# A minibinder against a Woesearchaeota HEPN protein

A helix-borne tryptophan offers its broad indole ring at this site, among phenylalanines, tyrosines and histidines. The target is a HEPN domain-containing protein from Candidatus Woesearchaeota, possibly shown here as a single domain, and the binder is an 85-residue helical miniprotein. All structures and binding effects below come from computation, not measurement.

Target sequence: MSQASNKVKWCLNKAKRELEEIGMHRGLIEQEQDFKSASLHLAKARHNLKAALFFQKNNYSDWSASAFFYCVYHCFLAVLRKFGYESRNQECTIAVMEMLKEQGKIEIDGRFISTLKISQAKEDEHSIIKIREDFQYGTDVEFHRKEEFEKLAQMCKEAIEATSKIVFSK

Starting binder: MSEKNKNLVGALIFWFFAEVRGENSEEFQRRAGSPATEAEFRRMVRRLSDEDVREMIAELESLARSEDGLLGEAIRRALEMLRSR

## Helix 1 at the target's His47

The opening trial is F17H, in the binder's helix 1, where Phe17 rests against the target's His47 and Ala51. The predicted verdict is improved binding, and the swap is carried forward. His17 keeps the contact with His47 but not Ala51, and binder Lys4 picks up the target's Phe135. A smaller, more polar ring may be a better neighbor for the target's histidine, although no new hydrogen bond appears there.

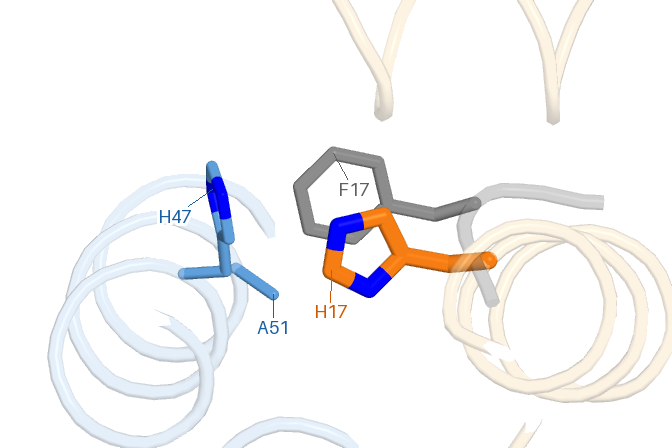
F17H beside the target's His47 and Ala51, with the old side chain gray, the new one orange and target residues blue. These views use one predicted model apiece and draw its polar contacts as dashes; the text counts only contacts that most of the models share.

## Helix 2 and the loop beyond it

S34Y replaces a binder loop serine that grazes the target's Ile129 and Arg132. The prediction places it below the best design so far. Tyr34 reaches the target's Trp63, but the pose shifts and binder Asn7 loses a hydrogen bond to that same tryptophan. Contacts with the target's Phe135 and Lys44 also go. The bulky ring seems to make room for itself at the expense of existing interactions.

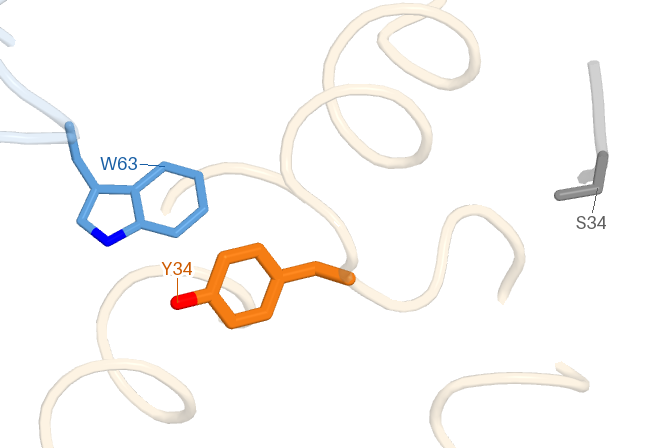
S34Y near the target's Trp63, with the old binder laid onto the new pose.

G33Q adds a side chain in helix 2, where the glycine has no lasting contact with the target. It is predicted to be binding-neutral. Gln33 finds no steady partner either, which probably explains the indifference. Elsewhere, binder Glu23 loses a hydrogen bond to the target's His74, and binder Phe28 trades the target's Ile128 for Tyr70.

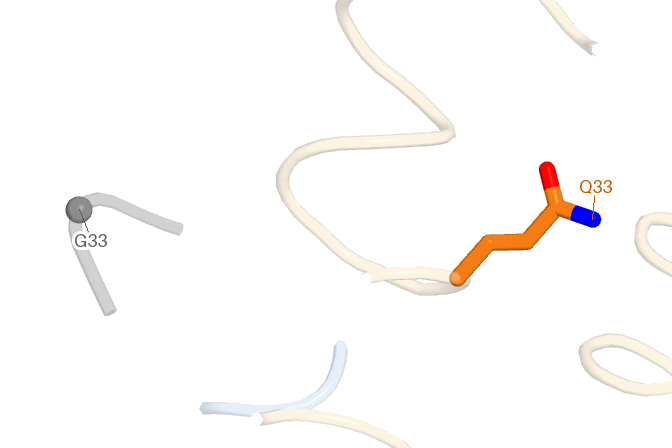
G33Q, with the old binder laid onto the new pose and no target residue close enough to draw.

Next door, A32S changes an alanine that leans on the target's Ile129. The computed effect on binding is neutral. Ser32 only brushes the target's Ile128, while binder Arg31 gains the target's Gln90. The alanine's small nonpolar contact appears dispensable.

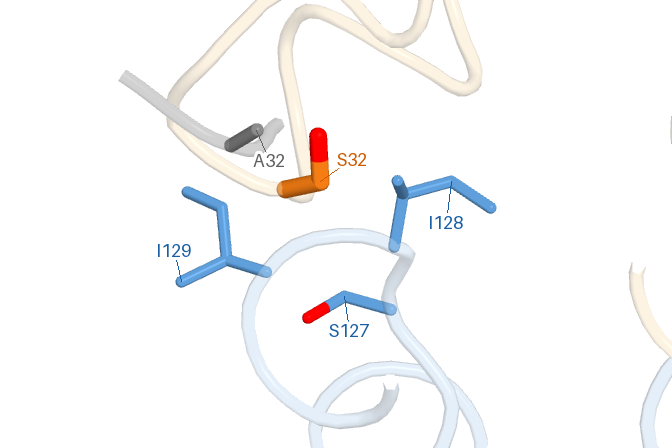
A32S beside the target's Ser127, Ile128 and Ile129.

## The aromatic face and its margins

E3W sits near the start of helix 1, where the glutamate has no steady target partner. Predicted binding by the variant resembles that of the best design so far. Trp3 does reach the target's Asp140 and Glu142, but carboxylates offer a large hydrophobic ring little reward, which may be why the added contact brings no benefit.

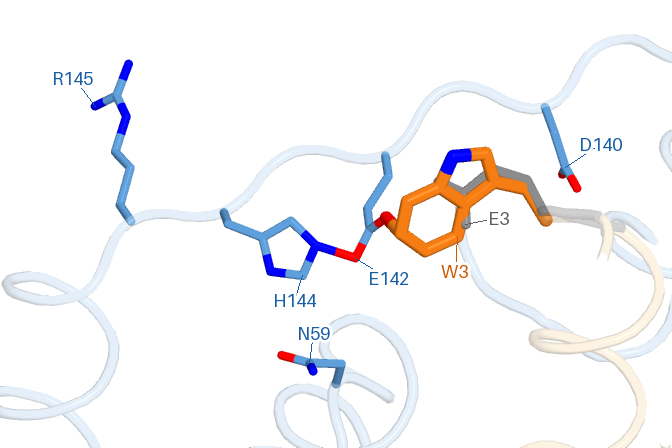
E3W with the target's Asn59, Asp140, Glu142, His144 and Arg145.

In helix 5, L71I alters a leucine that lies across the target's Lys50, Ala51 and Phe54. The swap would seem to leave predicted affinity where it was. Ile71 lets go of Lys50 but holds Ala51 and Phe54, while several contacts elsewhere come and go. Either branched hydrocarbon apparently covers this patch well enough.

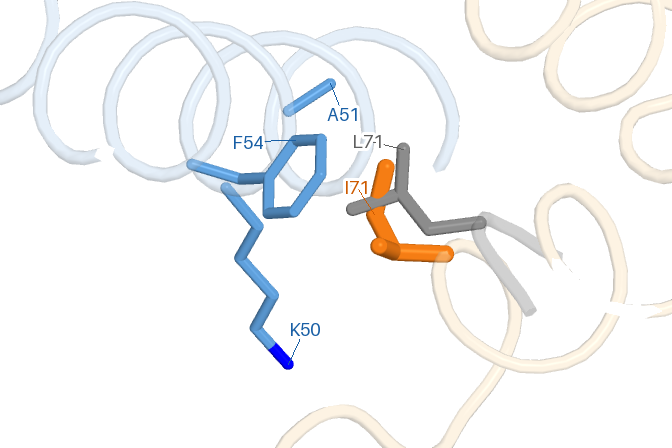
L71I against the target's Lys50, Ala51 and Phe54.

E59S shortens a helix 4 glutamate that hydrogen-bonds to the target's Tyr60. The computed verdict is reduced binding. Ser59 is only just in contact with the tyrosine, and helix 1 gives up interactions with the target's Trp63, Tyr70 and Phe135. Serine can form hydrogen bonds, but it probably lacks the reach for this one.

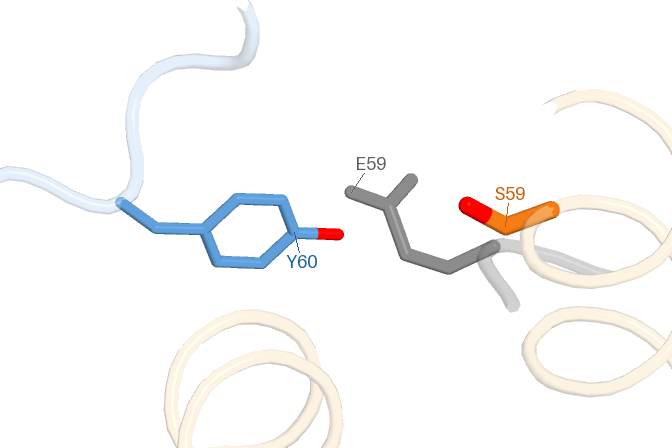
E59S beside the target's Tyr60.

Back in helix 2, R31T removes an arginine that forms a salt bridge with the target's Glu123. Modelling puts it level with the best design so far. Thr31 merely skims the target's His126, Ser127 and Ile128. The bridge may be worth little, as is common for charge pairs that compete with water.

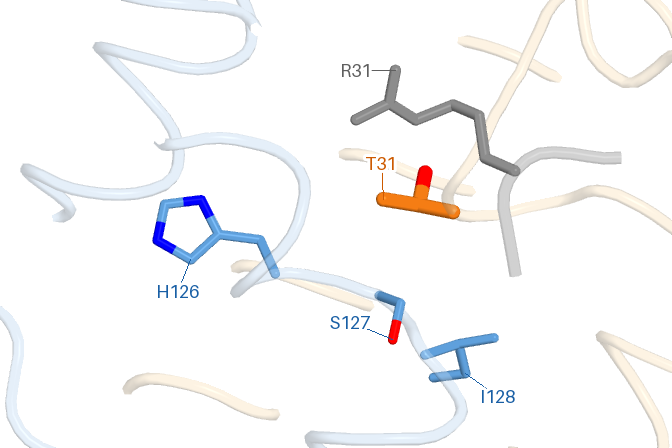
R31T near the target's His126, Ser127 and Ile128, with the old binder laid onto the new pose.

K6V changes a helix 1 lysine that hydrogen-bonds to the backbone of the target's Asn58 and lies along Asn59 and Tyr60. It is a predicted loss for binding. Val6 retains only Tyr60, and binder His17 slips off the target's His47. Valine has neither the lysine's length nor its donor group, a likely source of the penalty.

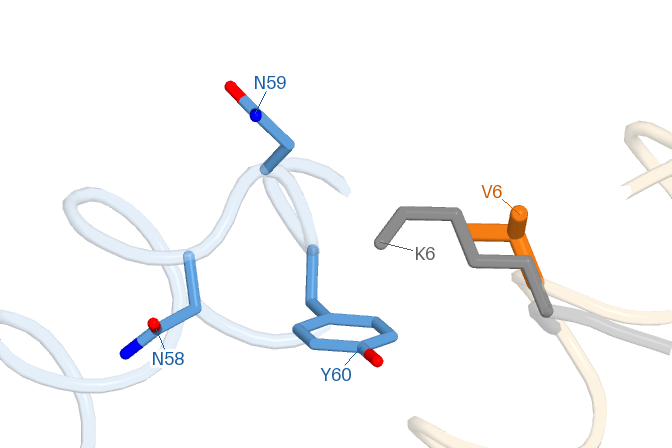
K6V with the target's Asn58, Asn59 and Tyr60.

S34K returns to the binder's loop serine, in light contact with the target's Ile129 and Arg132. The modelled effect on binding is neutral. Lys34 makes no lasting target contact and the rest of the interface is undisturbed. A flexible, charged chain can presumably turn toward water, whereas the rigid tyrosine settled against the target.

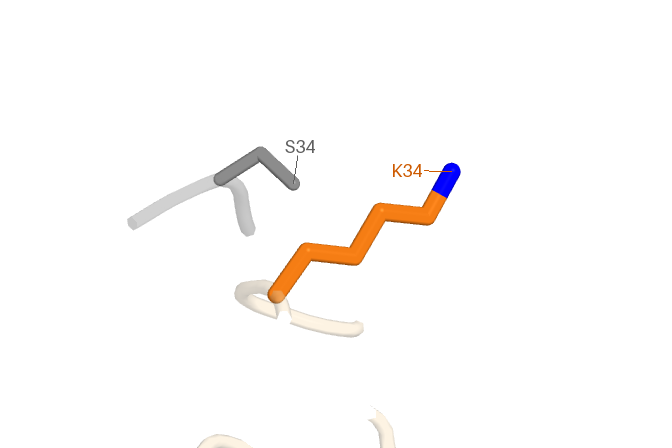
S34K, with the old binder laid onto the new pose and no target residue near enough to draw.

I13V trims a helix 1 isoleucine nestled against the target's Phe54 and Phe55. Binding by this variant is expected to match that of the best design so far. Val13 still meets both rings, though the pose shifts and binder Phe14 loses the target's Tyr70. A slightly smaller aliphatic side chain seems sufficient here.

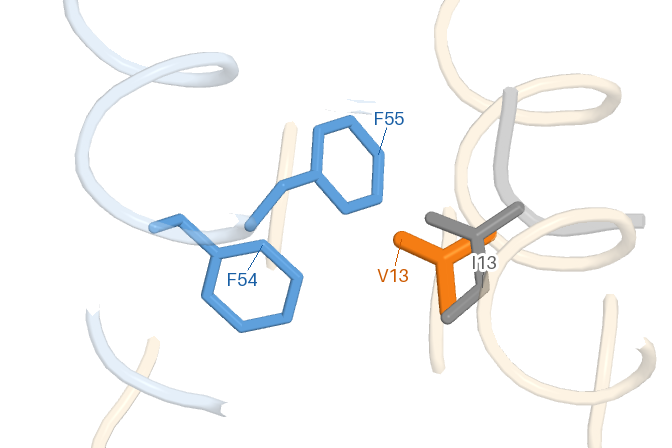
I13V against the target's Phe54 and Phe55.

K6E reverses the charge of the binder lysine that engages the target's Asn58 backbone, Asn59 and Tyr60. It appears to leave computed affinity lower. Glu6, like valine, keeps only Tyr60, and this time the pose shifts. Neither replacement can donate a side-chain hydrogen bond to a backbone carbonyl, so that missing bond, along with the Asn59 contact, is a plausible common cause.

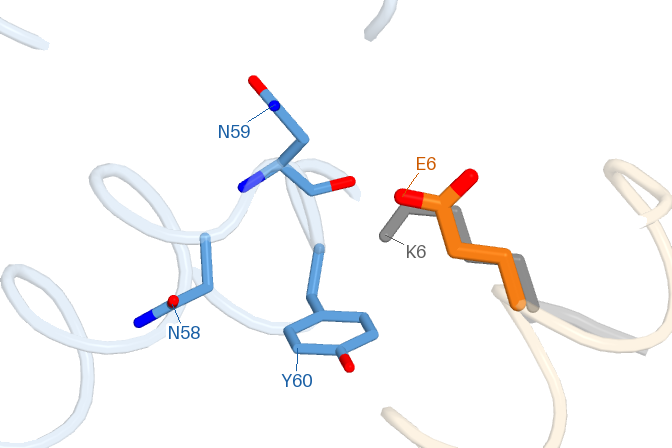
K6E with the target's Asn58, Asn59 and Tyr60.

## Helix 1 at the target's Trp63 and Phe55

N7H replaces a binder asparagine that touches the target's Ile131 and hydrogen-bonds to Trp63, including through the backbone. The predicted verdict is unchanged binding. His7 preserves these interactions, adds a hydrogen bond to the target's Asp62, and lies against Trp63 and Tyr137. The contacts do not explain why this richer set brings no gain.

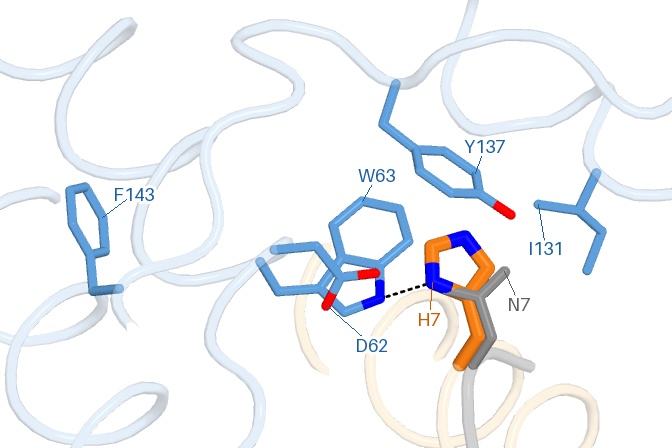
N7H among the target's Asp62, Trp63, Ile131, Tyr137 and Phe143.

I13F puts an aromatic ring in place of the binder isoleucine next to the target's Phe54 and Phe55. The prediction places it far below the best design so far. No reliable bound arrangement emerges, so there are no new contacts to read. Since valine is tolerated, the likeliest explanation is that the space is too tight for a phenyl ring.

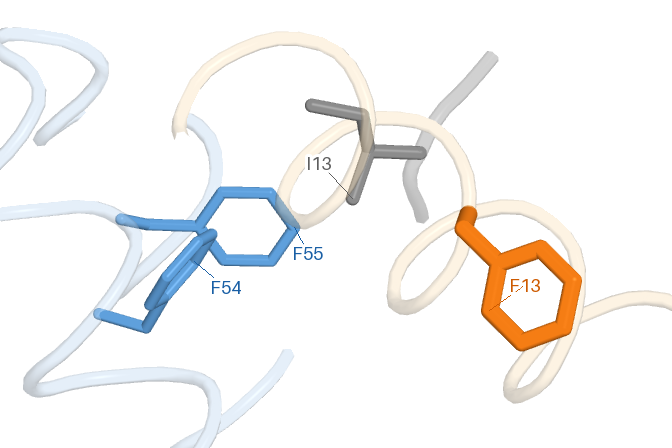
I13F with the target's Phe54 and Phe55.

## Helix 2 and the end of helix 1

G33P revisits the helix 2 glycine that lacks a steady target partner. The swap is computed to be binding-neutral. Pro33 also stays out of regular contact. Proline usually disturbs a helix, but this position is at the helix's end, where its rigidity may be easier to absorb.

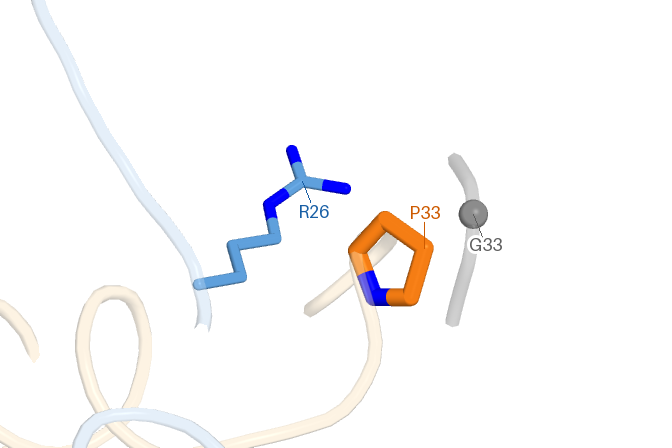
G33P near the target's Arg26, with the old binder laid onto the new pose.

R30L changes a helix 2 arginine at the fringe of the target's Arg26 and Gln90. Its predicted effect on binding is neutral. Leu30 settles against the target's Tyr73 and Arg88, and binder Gln29 gains a backbone hydrogen bond with Arg26. Binder Glu23, however, loses its hydrogen bond to the target's His74, so gains and losses may cancel.

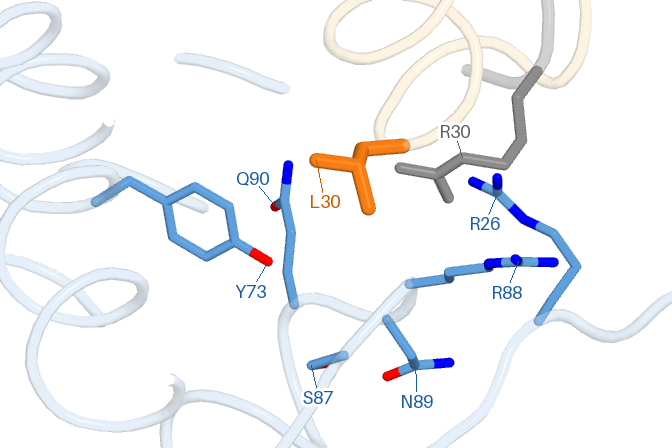
R30L among the target's Arg26, Tyr73, Arg88 and Gln90, with the old binder laid onto the new pose.

R21L replaces a helix 1 arginine that rests on the target's His47. Predicted binding by the variant surpasses that of the best design so far, and the swap is kept. Leu21 contacts both His47 and the target's Lys44, while binder Phe28 leaves the target's Ile128 for Tyr70, Tyr73 and His74. Leucine probably suits the lysine's hydrocarbon stem and removes a positive charge from its neighborhood. Phe28 also reaches Tyr70 in trials with no predicted gain, so that contact alone is an unlikely explanation.

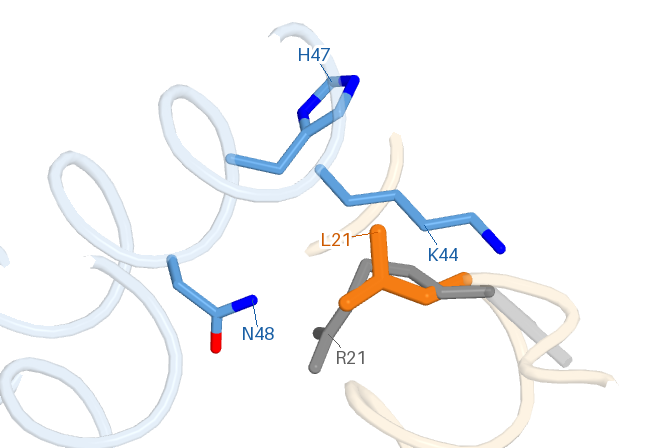
R21L beside the target's Lys44, His47 and Asn48.

## The resulting complex

The best design overall carries F17H and R21L. It is predicted to bind far better than the starting binder, with a confidently modelled interface.

Final binder: MSEKNKNLVGALIFWFHAEVLGENSEEFQRRAGSPATEAEFRRMVRRLSDEDVREMIAELESLARSEDGLLGEAIRRALEMLRSR

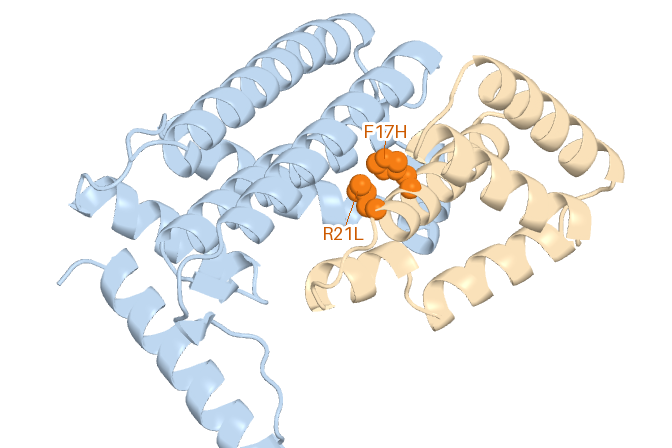
The whole final complex, with the target pale blue, the binder pale orange and the side chains that differ from the start as orange spheres.

## What this target wants

The predictions favor a binder whose helix 1 lies along the target's aromatic face. Binder position 13 needs a compact aliphatic side chain, isoleucine or valine, against the target's Phe54 and Phe55, and leucine or isoleucine at position 71 also covers Phe54. Asparagine or histidine at binder position 7 supplies hydrogen bonding to the target's Trp63. Binder Ala11, Phe14, Leu63 and Ile75 add nonpolar contact across this face, though none is tested by a swap.

Around the target's Asn58 and Tyr60, the models prefer long polar side chains that can complete hydrogen bonds: binder Lys6 and Glu59. Near the target's His47 and Lys44, they prefer histidine over phenylalanine at binder position 17 and leucine over arginine at 21. Binder positions 3 and 30 to 33 accept the swaps tried without predicted benefit. The choices to avoid are valine or glutamate at position 6, serine at 59, tyrosine at 34 and, above all, phenylalanine at 13.